A cysteine flanked by leucines along one helix lies at the heart of this site on the target, a NERD domain-containing protein from Bacteroidales. The design is a 74-residue minibinder with three helices. Every structure and outcome here is computed, and none comes from an experiment.

Target: MTPSEIYSKVLKYAGYVSIIICDLHSACSPHKKKQYLCTLAGSKTPVIDFDEVKTNADRTRGLESRKSVDALAVTPSGNFLCFIELKSWELLISNKASEYRIRKQATKYSSDLPLKLSDSMCICKEITHDGDVFDDCKIIYILLTDISVEDDGIMAFNSDLTALAGISSDLRELCNTLSRGVMDCIDIVETRYWECRNLDRNLSML

Starting binder: MPSPFSPPDLIEDTIQNLDGQIEAAERVGVSSESAKERLRFLKGMRVVLQRFLDEGDYDVDDDNYEEARNYFRQ

The two are predicted to dock like this:
């Protein structure tokens, strides 16, 4: 199926009109610090609330609790299906958590990212009743964050943390190389690390 | 003061990342030969890293690194 066909079928399954992604900015950390406003508050990108889709699909399936991304979108060109994950790091950094705690949370998050995407793709296969639904579909996995990705983003956390380990340079290089991947085994997926404020602009360029 | 990061921590964190990718690929299914080769590579690297943890040998020389890389060329 095309990105737009998949989006339409998932939207019909959800039984709602698409929402605006700024209504999902609560996923960036709405419960803890209201002053940590994700710049998505200005974005008008239409999306499907995929956590709601997953909840409905899990209810139909019974007892299995799956992971999911936060949102599903199509680029304005119609060329890409976008799975969007929102992650706020500003709270953890501003609370001055130890480097060890930050590293362990970053590692856990990085290890969960592939599962969030794969379960979301499996949910799409179930909804469409088509195991080959993505064969003619280009997928982008968008990781939106509230911290700068150019200065000291999540990738910089992983690199900085491993530099202090006191191990041989060969083992450190091997581990760093292996840890850069998010979905290296899936040919149709490209991963993008974006700041929230750039979402609308970056989508328009695809 | 001890380093907040140790060789076992680095290797364990890398294995955790590999496990996430391997399980995700198996859940969604891989179809291309390139994707299948990359999945085999990740699985083999996981085996090699786990052996380093089990043996307590964190000083990887060129021979150990080449052994890990050669595992996937079969």
């Amino acid at each position: 199926m095309t990105p737009s066909e998949i989006y339409s079928k998932v939207l019909k399954y959800a039984g709602y009109v698409s929402i605006i992604i700024c209504d999902l900015h609560s996923a960036c950390s709405p419960h803890k610090k209201k002053q940590y406003l994700c710049t998505l508050a200005g974005s008008k990108t239409p999306v499907i609330d995929f956590d709601e889709v997953k909840t409905n699909a899990d209810r139909t399936r019974g007892l299995e609790s799956r992971k999911s991304v936060d949102a599903l979108a199509v680029t304005p060109s119609g060329n890409f299906l976008c799975f969007i994950e929102l992650k706020s790091w500003e709270l953890l950094i501003s609370n001055k958590a130890s480097e060890y705690r930050i590293r362990k949370q970053a590692t856990k998050y990085s290890s969960d990212l592939p599962l969030k995407l794969s379960d979301s793709m499996c949910i799409c296969k179930e909804i469409t009743h088509d195991g080959d639904v993505f064969d003619d579909c280009k997928i982008i996995y968008i990781l939106l964050t509230d911290i700068s990705v150019e200065d000291d983003g999540i990738m910089a956390f992983n690199s900085d943390l491993t530099a202090l380990a006191g191990i041989s340079s060969d083992l450190r290089e091997l581990c760093n190389t292996l840890s850069r991947g998010v979905m290296d085994c899936i040919d149709i997926v490209e991963t993008r690390y974006w700041e929230c404020r750039n979402l609308d602009r970056n989508l328009s360029m695809l | 003061m001890p380093s907040p990061f140790s060789p076992p921590d680095l290797i364990e964190d890398t294995i955790q990342n590999l496990d996430g990718q391997i399980e995700a690929a198996e859940r969604v299914g891989v179809s291309s030969e390139s994707a299948k080769e990359r999945l085999r590579f990740l699985k083999g690297m996981r085996v090699v890293l786990q052996r380093f943890l089990d043996e307590g040998d964190y000083d990887v020389d060129d021979d150990n690194y080449e052994e890990a890389r050669n595992y996937f060329r079969q």

Each mutant is made from the baseline, meaning the best design so far, and compared with it. All residues numbered 100 or above belong to the target, and the others named here belong to the binder.

## Mutant 1: L10->E

With L10->E in place, the target is predicted to be engaged less well than by the baseline, so leucine stays. L10, in helix 1, rests against target T162, I167 and C175. Glutamate keeps the last two but probably pays for bringing a charge into nonpolar surroundings.

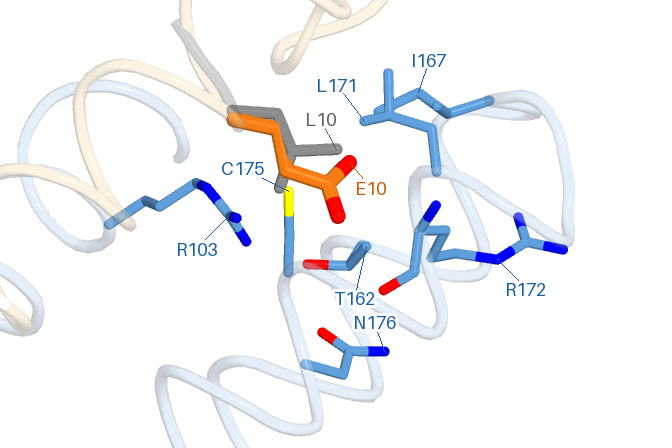
L10->E, with the old side chain in gray, the new in orange, and target residues including T162, I167 and C175 in blue. Dashes in these pictures mark polar contacts in a single prediction; some don't hold up in repeat predictions, and the text doesn't count them.

## Mutant 2: S32->E

S32->E is expected to leave the binder far less able to bind, and is dropped. From its loop, S32 hydrogen-bonds to target D187. The mutant cannot be placed reliably on the target, so repulsion between glutamate and that aspartate is only a plausible explanation.

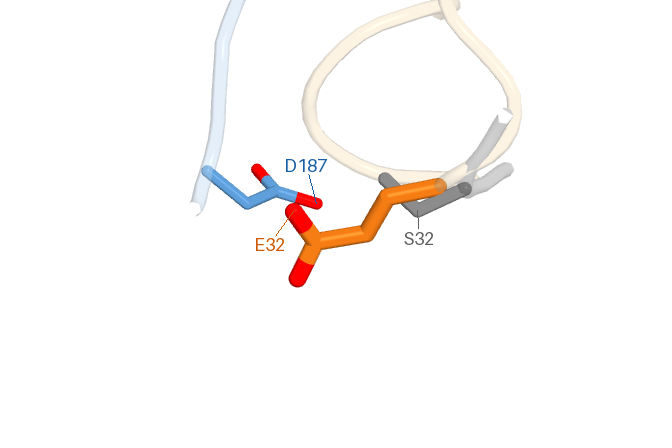
S32->E laid onto the baseline's pose, beside target D187.

## Mutant 3: Q21->R

Q21->R versus the baseline: stronger predicted binding. In helix 1, Q21 touches target V182 and hydrogen-bonds to the G181 backbone. Arginine lies against P114, G181 and V182, hydrogen-bonds to the L178 backbone and forms a salt bridge with D184. Its reach and charge seem to outweigh a lost contact between binder L18 and L178. R21 joins the baseline.

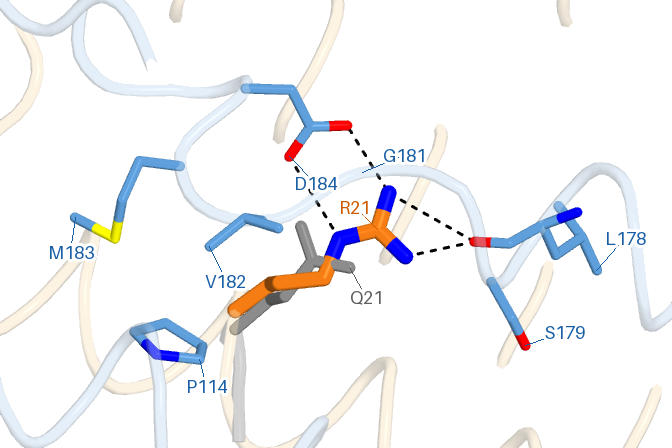
Q21->R among target P114, L178, G181, V182 and D184.

## Mutant 4: R21->P

Our calculations indicate that R21->P strongly disfavors complex formation, and arginine stays. No dependable bound arrangement emerges. Proline cannot supply the bonds to target L178 and D184, and it probably distorts helix 1 as well.

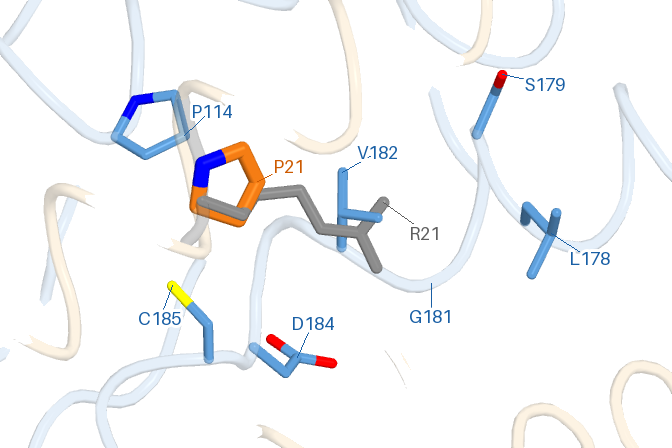
R21->P near target P114, L178 and D184.

## Mutant 5: L42->F

Taken alone, L42->F is predicted to make binding much less tight, so it is discarded. L42, in helix 2, meets target C185. Phenylalanine also reaches D184, but binder N17, A24 and V30 lose touch with S179, M183 and C185, respectively. The ring may be too bulky to let the surrounding interface settle.

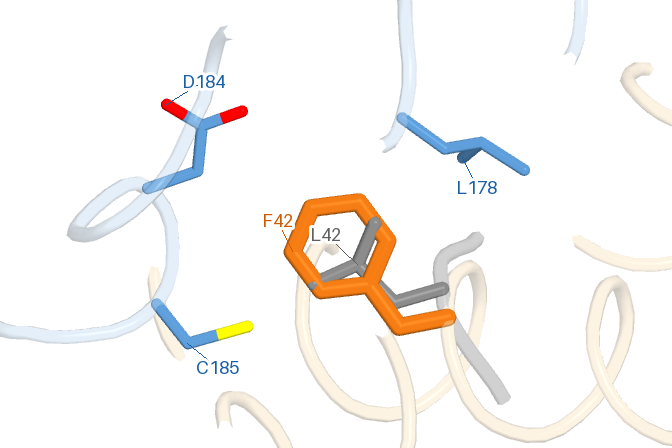
L42->F beside target L178, D184 and C185.

## Mutant 6: R38->V

In silico, the R38->V mutant's affinity declines sharply, and the baseline stands. From helix 2, R38 contacts target C185, hydrogen-bonds to the D184 backbone and pairs with the charge of D187. The mutant's placement is uncertain, but a short, nonpolar valine presumably suits this acidic loop poorly.

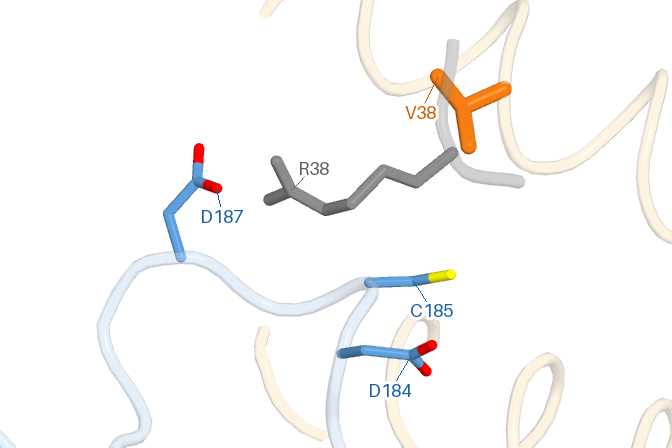
R38->V laid onto the baseline's pose, with target D184, C185 and D187.

## Mutant 7: G20->A and F52->M

With G20->A and F52->M in place, the modelled target is engaged better than by the baseline, and both are carried forward. In helix 1, alanine settles against target S111, P114 and L115, which glycine only grazes. In helix 2, methionine brushes L171 and L174, where F52 has no consistent partner. Binder Q16 loses its hydrogen bond to S111, and A24 loses L115 and M183. The added methyl may fill a gap, but neither substitution is tested alone.

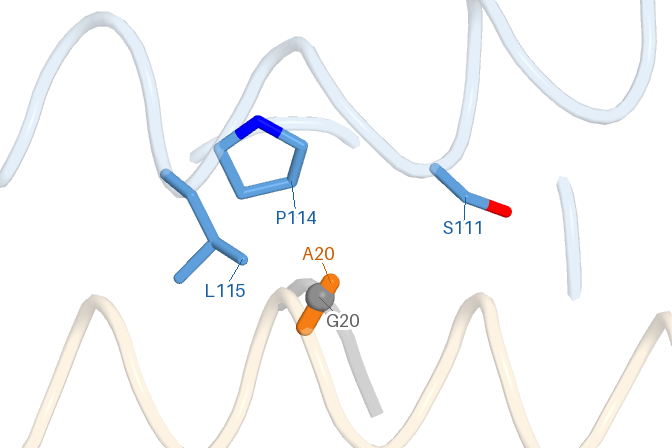
G20->A facing target S111, P114 and L115.

## Mutant 8: R38->K

R38->K is expected to leave the binder about as able to bind, and arginine is retained. Lysine gives up the salt bridge to target D187 and only skims D184 and C185. Set beside valine, this suggests that a long, positive side chain matters more than that particular bridge.

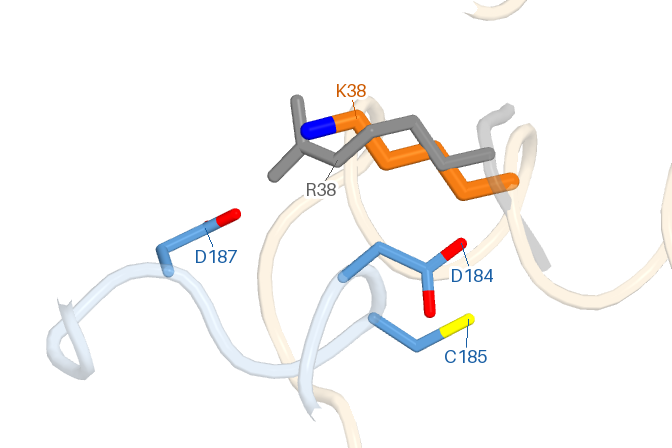
R38->K near target D184, C185 and D187.

## Mutant 9: T14->H

T14->H versus the baseline: far weaker predicted binding, so threonine stays. T14, in helix 1, nestles against target C175 and L178, whereas histidine finds no lasting contact. Binder L10, N17 and A20 also lose contacts, suggesting that the larger ring disturbs the seating of the helix.

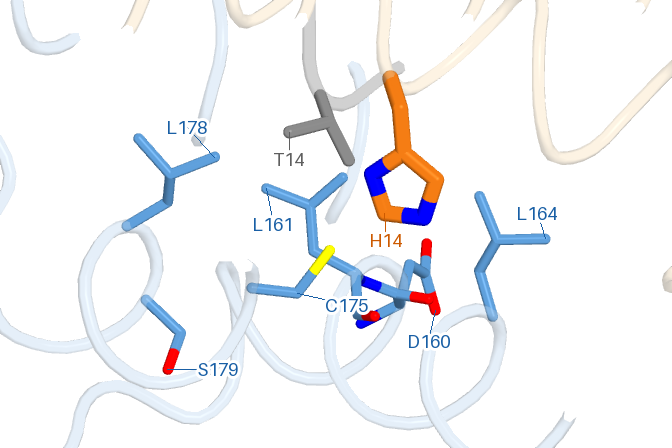
T14->H with target residues including C175, L178 and S179.

## Mutant 10: Q16->Y

Our calculations indicate that Q16->Y is roughly neutral toward complex formation, and it is not adopted. Either side chain leans from helix 1 onto target S111. Binder D9 gains salt bridges with R103 and K104, while A20 loses P114 and R21 loses V182, changes that may cancel.

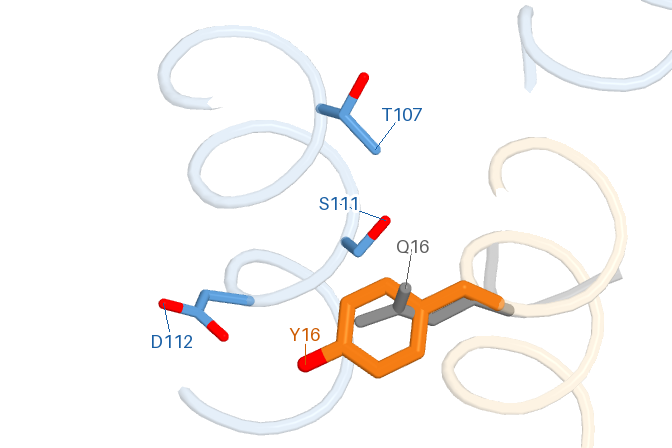
Q16->Y beside target T107, S111 and D112.

## Mutant 11: F5->L

Taken alone, the F5->L mutant is predicted to bind about as tightly as the baseline, which keeps F5. This loop position trades target Y100, L161 and A165 for R103, T162 and I167. Either hydrophobic side chain apparently finds an adequate resting place.

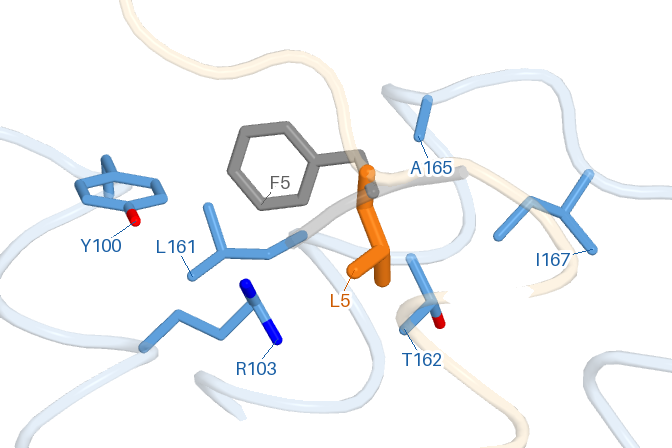
F5->L among target Y100, R103, L161, T162, A165 and I167.

## Mutant 12: L10->A and N17->Q

In silico, affinity falls steeply with L10->A and N17->Q, and neither is kept. The binder shifts on the target. Position 10 leaves I167 and C175 for D160, while position 17 still hydrogen-bonds to S110 but loses S179. Their helix 1 neighbors I11 and T14 come away from L171, C175 and L178. Lost hydrophobic packing is a likely cause, though the two substitutions' effects cannot be separated.

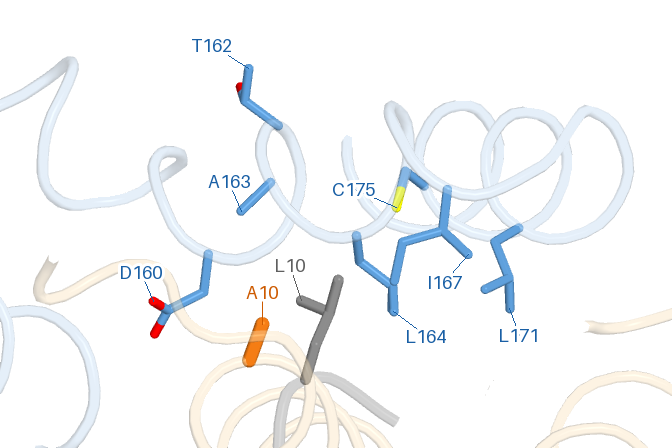
L10->A with target residues including D160, I167, L171 and C175.

## Mutant 13: R21->L

With R21->L in place, predicted engagement of the target is far worse, so the baseline is unchanged. Leucine touches target P114 and M183 but loses the D184 salt bridge and the hydrogen bonds to the L178 and G181 backbone. Nonpolar contact alone appears insufficient here.

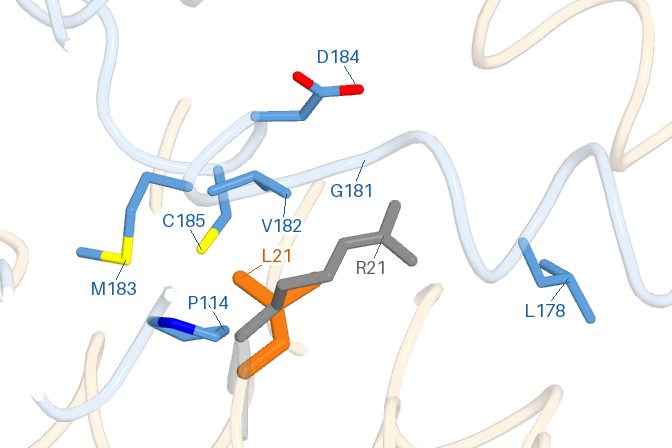
R21->L near target P114, G181, M183 and D184.

## Mutant 14: Y65->I

Y65->I is expected to leave the binder better able to bind, and it enters the baseline. In helix 3, Y65 lies against target E173 and L174 and hydrogen-bonds to E173. Isoleucine contacts D170 and E173, while binder R69 gains a salt bridge to E173, A68 meets T177 and F5 meets L164. The smaller side chain may let helix 3 sit more snugly.

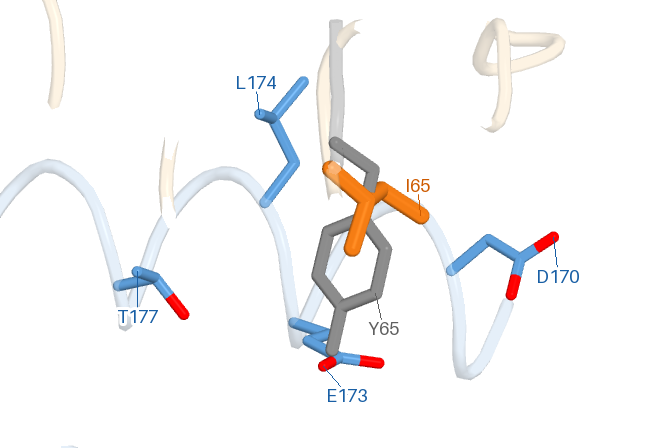
Y65->I beside target D170, E173, L174 and T177.

## Mutant 15: Q16->H and V60->Y

Q16->H with V60->Y versus the baseline: much weaker computed binding, and both are dropped. Histidine still touches target S111. Tyrosine, in a loop, keeps valine's contacts with D170, L171 and L174 and adds a hydrogen bond to the D170 backbone. Binder I65 gains L174 and F5 loses L164. These contacts neither explain the decline nor single out one substitution.

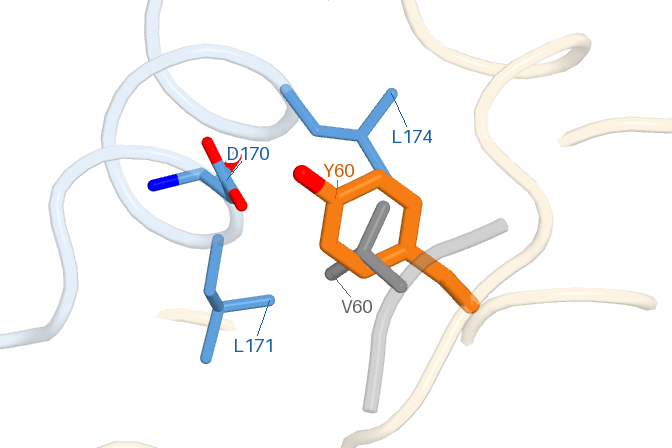
V60->Y facing target D170, L171 and L174.

## Mutant 16: R21->K

Our calculations indicate that R21->K heavily disfavors complex formation, so arginine remains. Lysine touches target P114 and hydrogen-bonds to the backbone from L178 through G181, but lacks the D184 salt bridge and the packing against G181 and V182. Binder Y71 also loses its hydrogen bond to D184. Positive charge seems insufficient without arginine's broad guanidinium group.

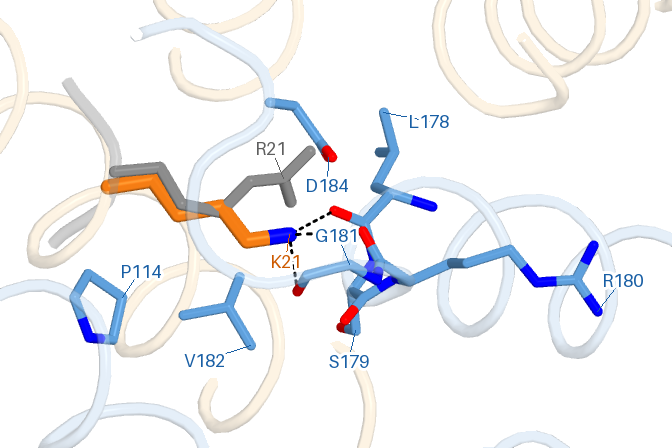
R21->K among target P114, L178, G181, V182 and D184.

## The resulting design

The best design overall carries G20->A, Q21->R, F52->M and Y65->I. It is predicted to bind far better than the starting binder, through a confidently modelled interface.

Final binder: MPSPFSPPDLIEDTIQNLDARIEAAERVGVSSESAKERLRFLKGMRVVLQRMLDEGDYDVDDDNIEEARNYFRQ

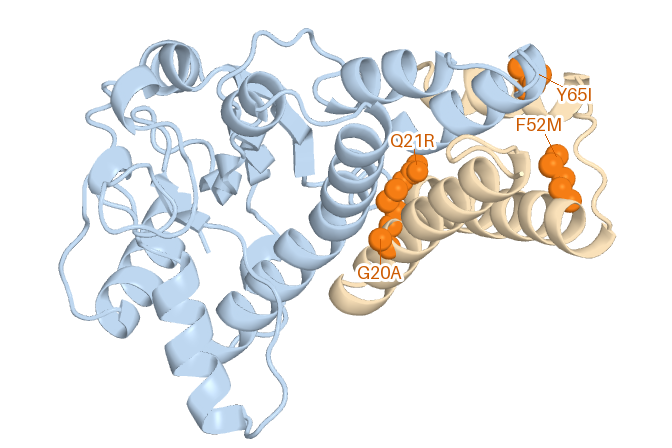
The whole final complex, with the target in pale blue, the binder in pale orange and side chains that differ from the start as orange spheres.

## What this target wants

The predictions favor arginine at binder position 21, where it can reach both target D184 and the backbone of L178 and G181. Along the target's D184 to D187 loop, they also favor serine at 32, a long positive side chain at 38 and leucine at 42. The patch around target C175 suits hydrophobic L10 and compact T14. Isoleucine is preferred to tyrosine at 65, and A20 and M52 are favored as a pair. Positions 5 and 16 tolerate leucine and tyrosine, respectively.

The predictions argue against glutamate at 10 or 32, rings at 14 or 42, valine at 38, and proline, leucine or even lysine at 21. They also disfavor combining A10 with Q17, or H16 with Y60.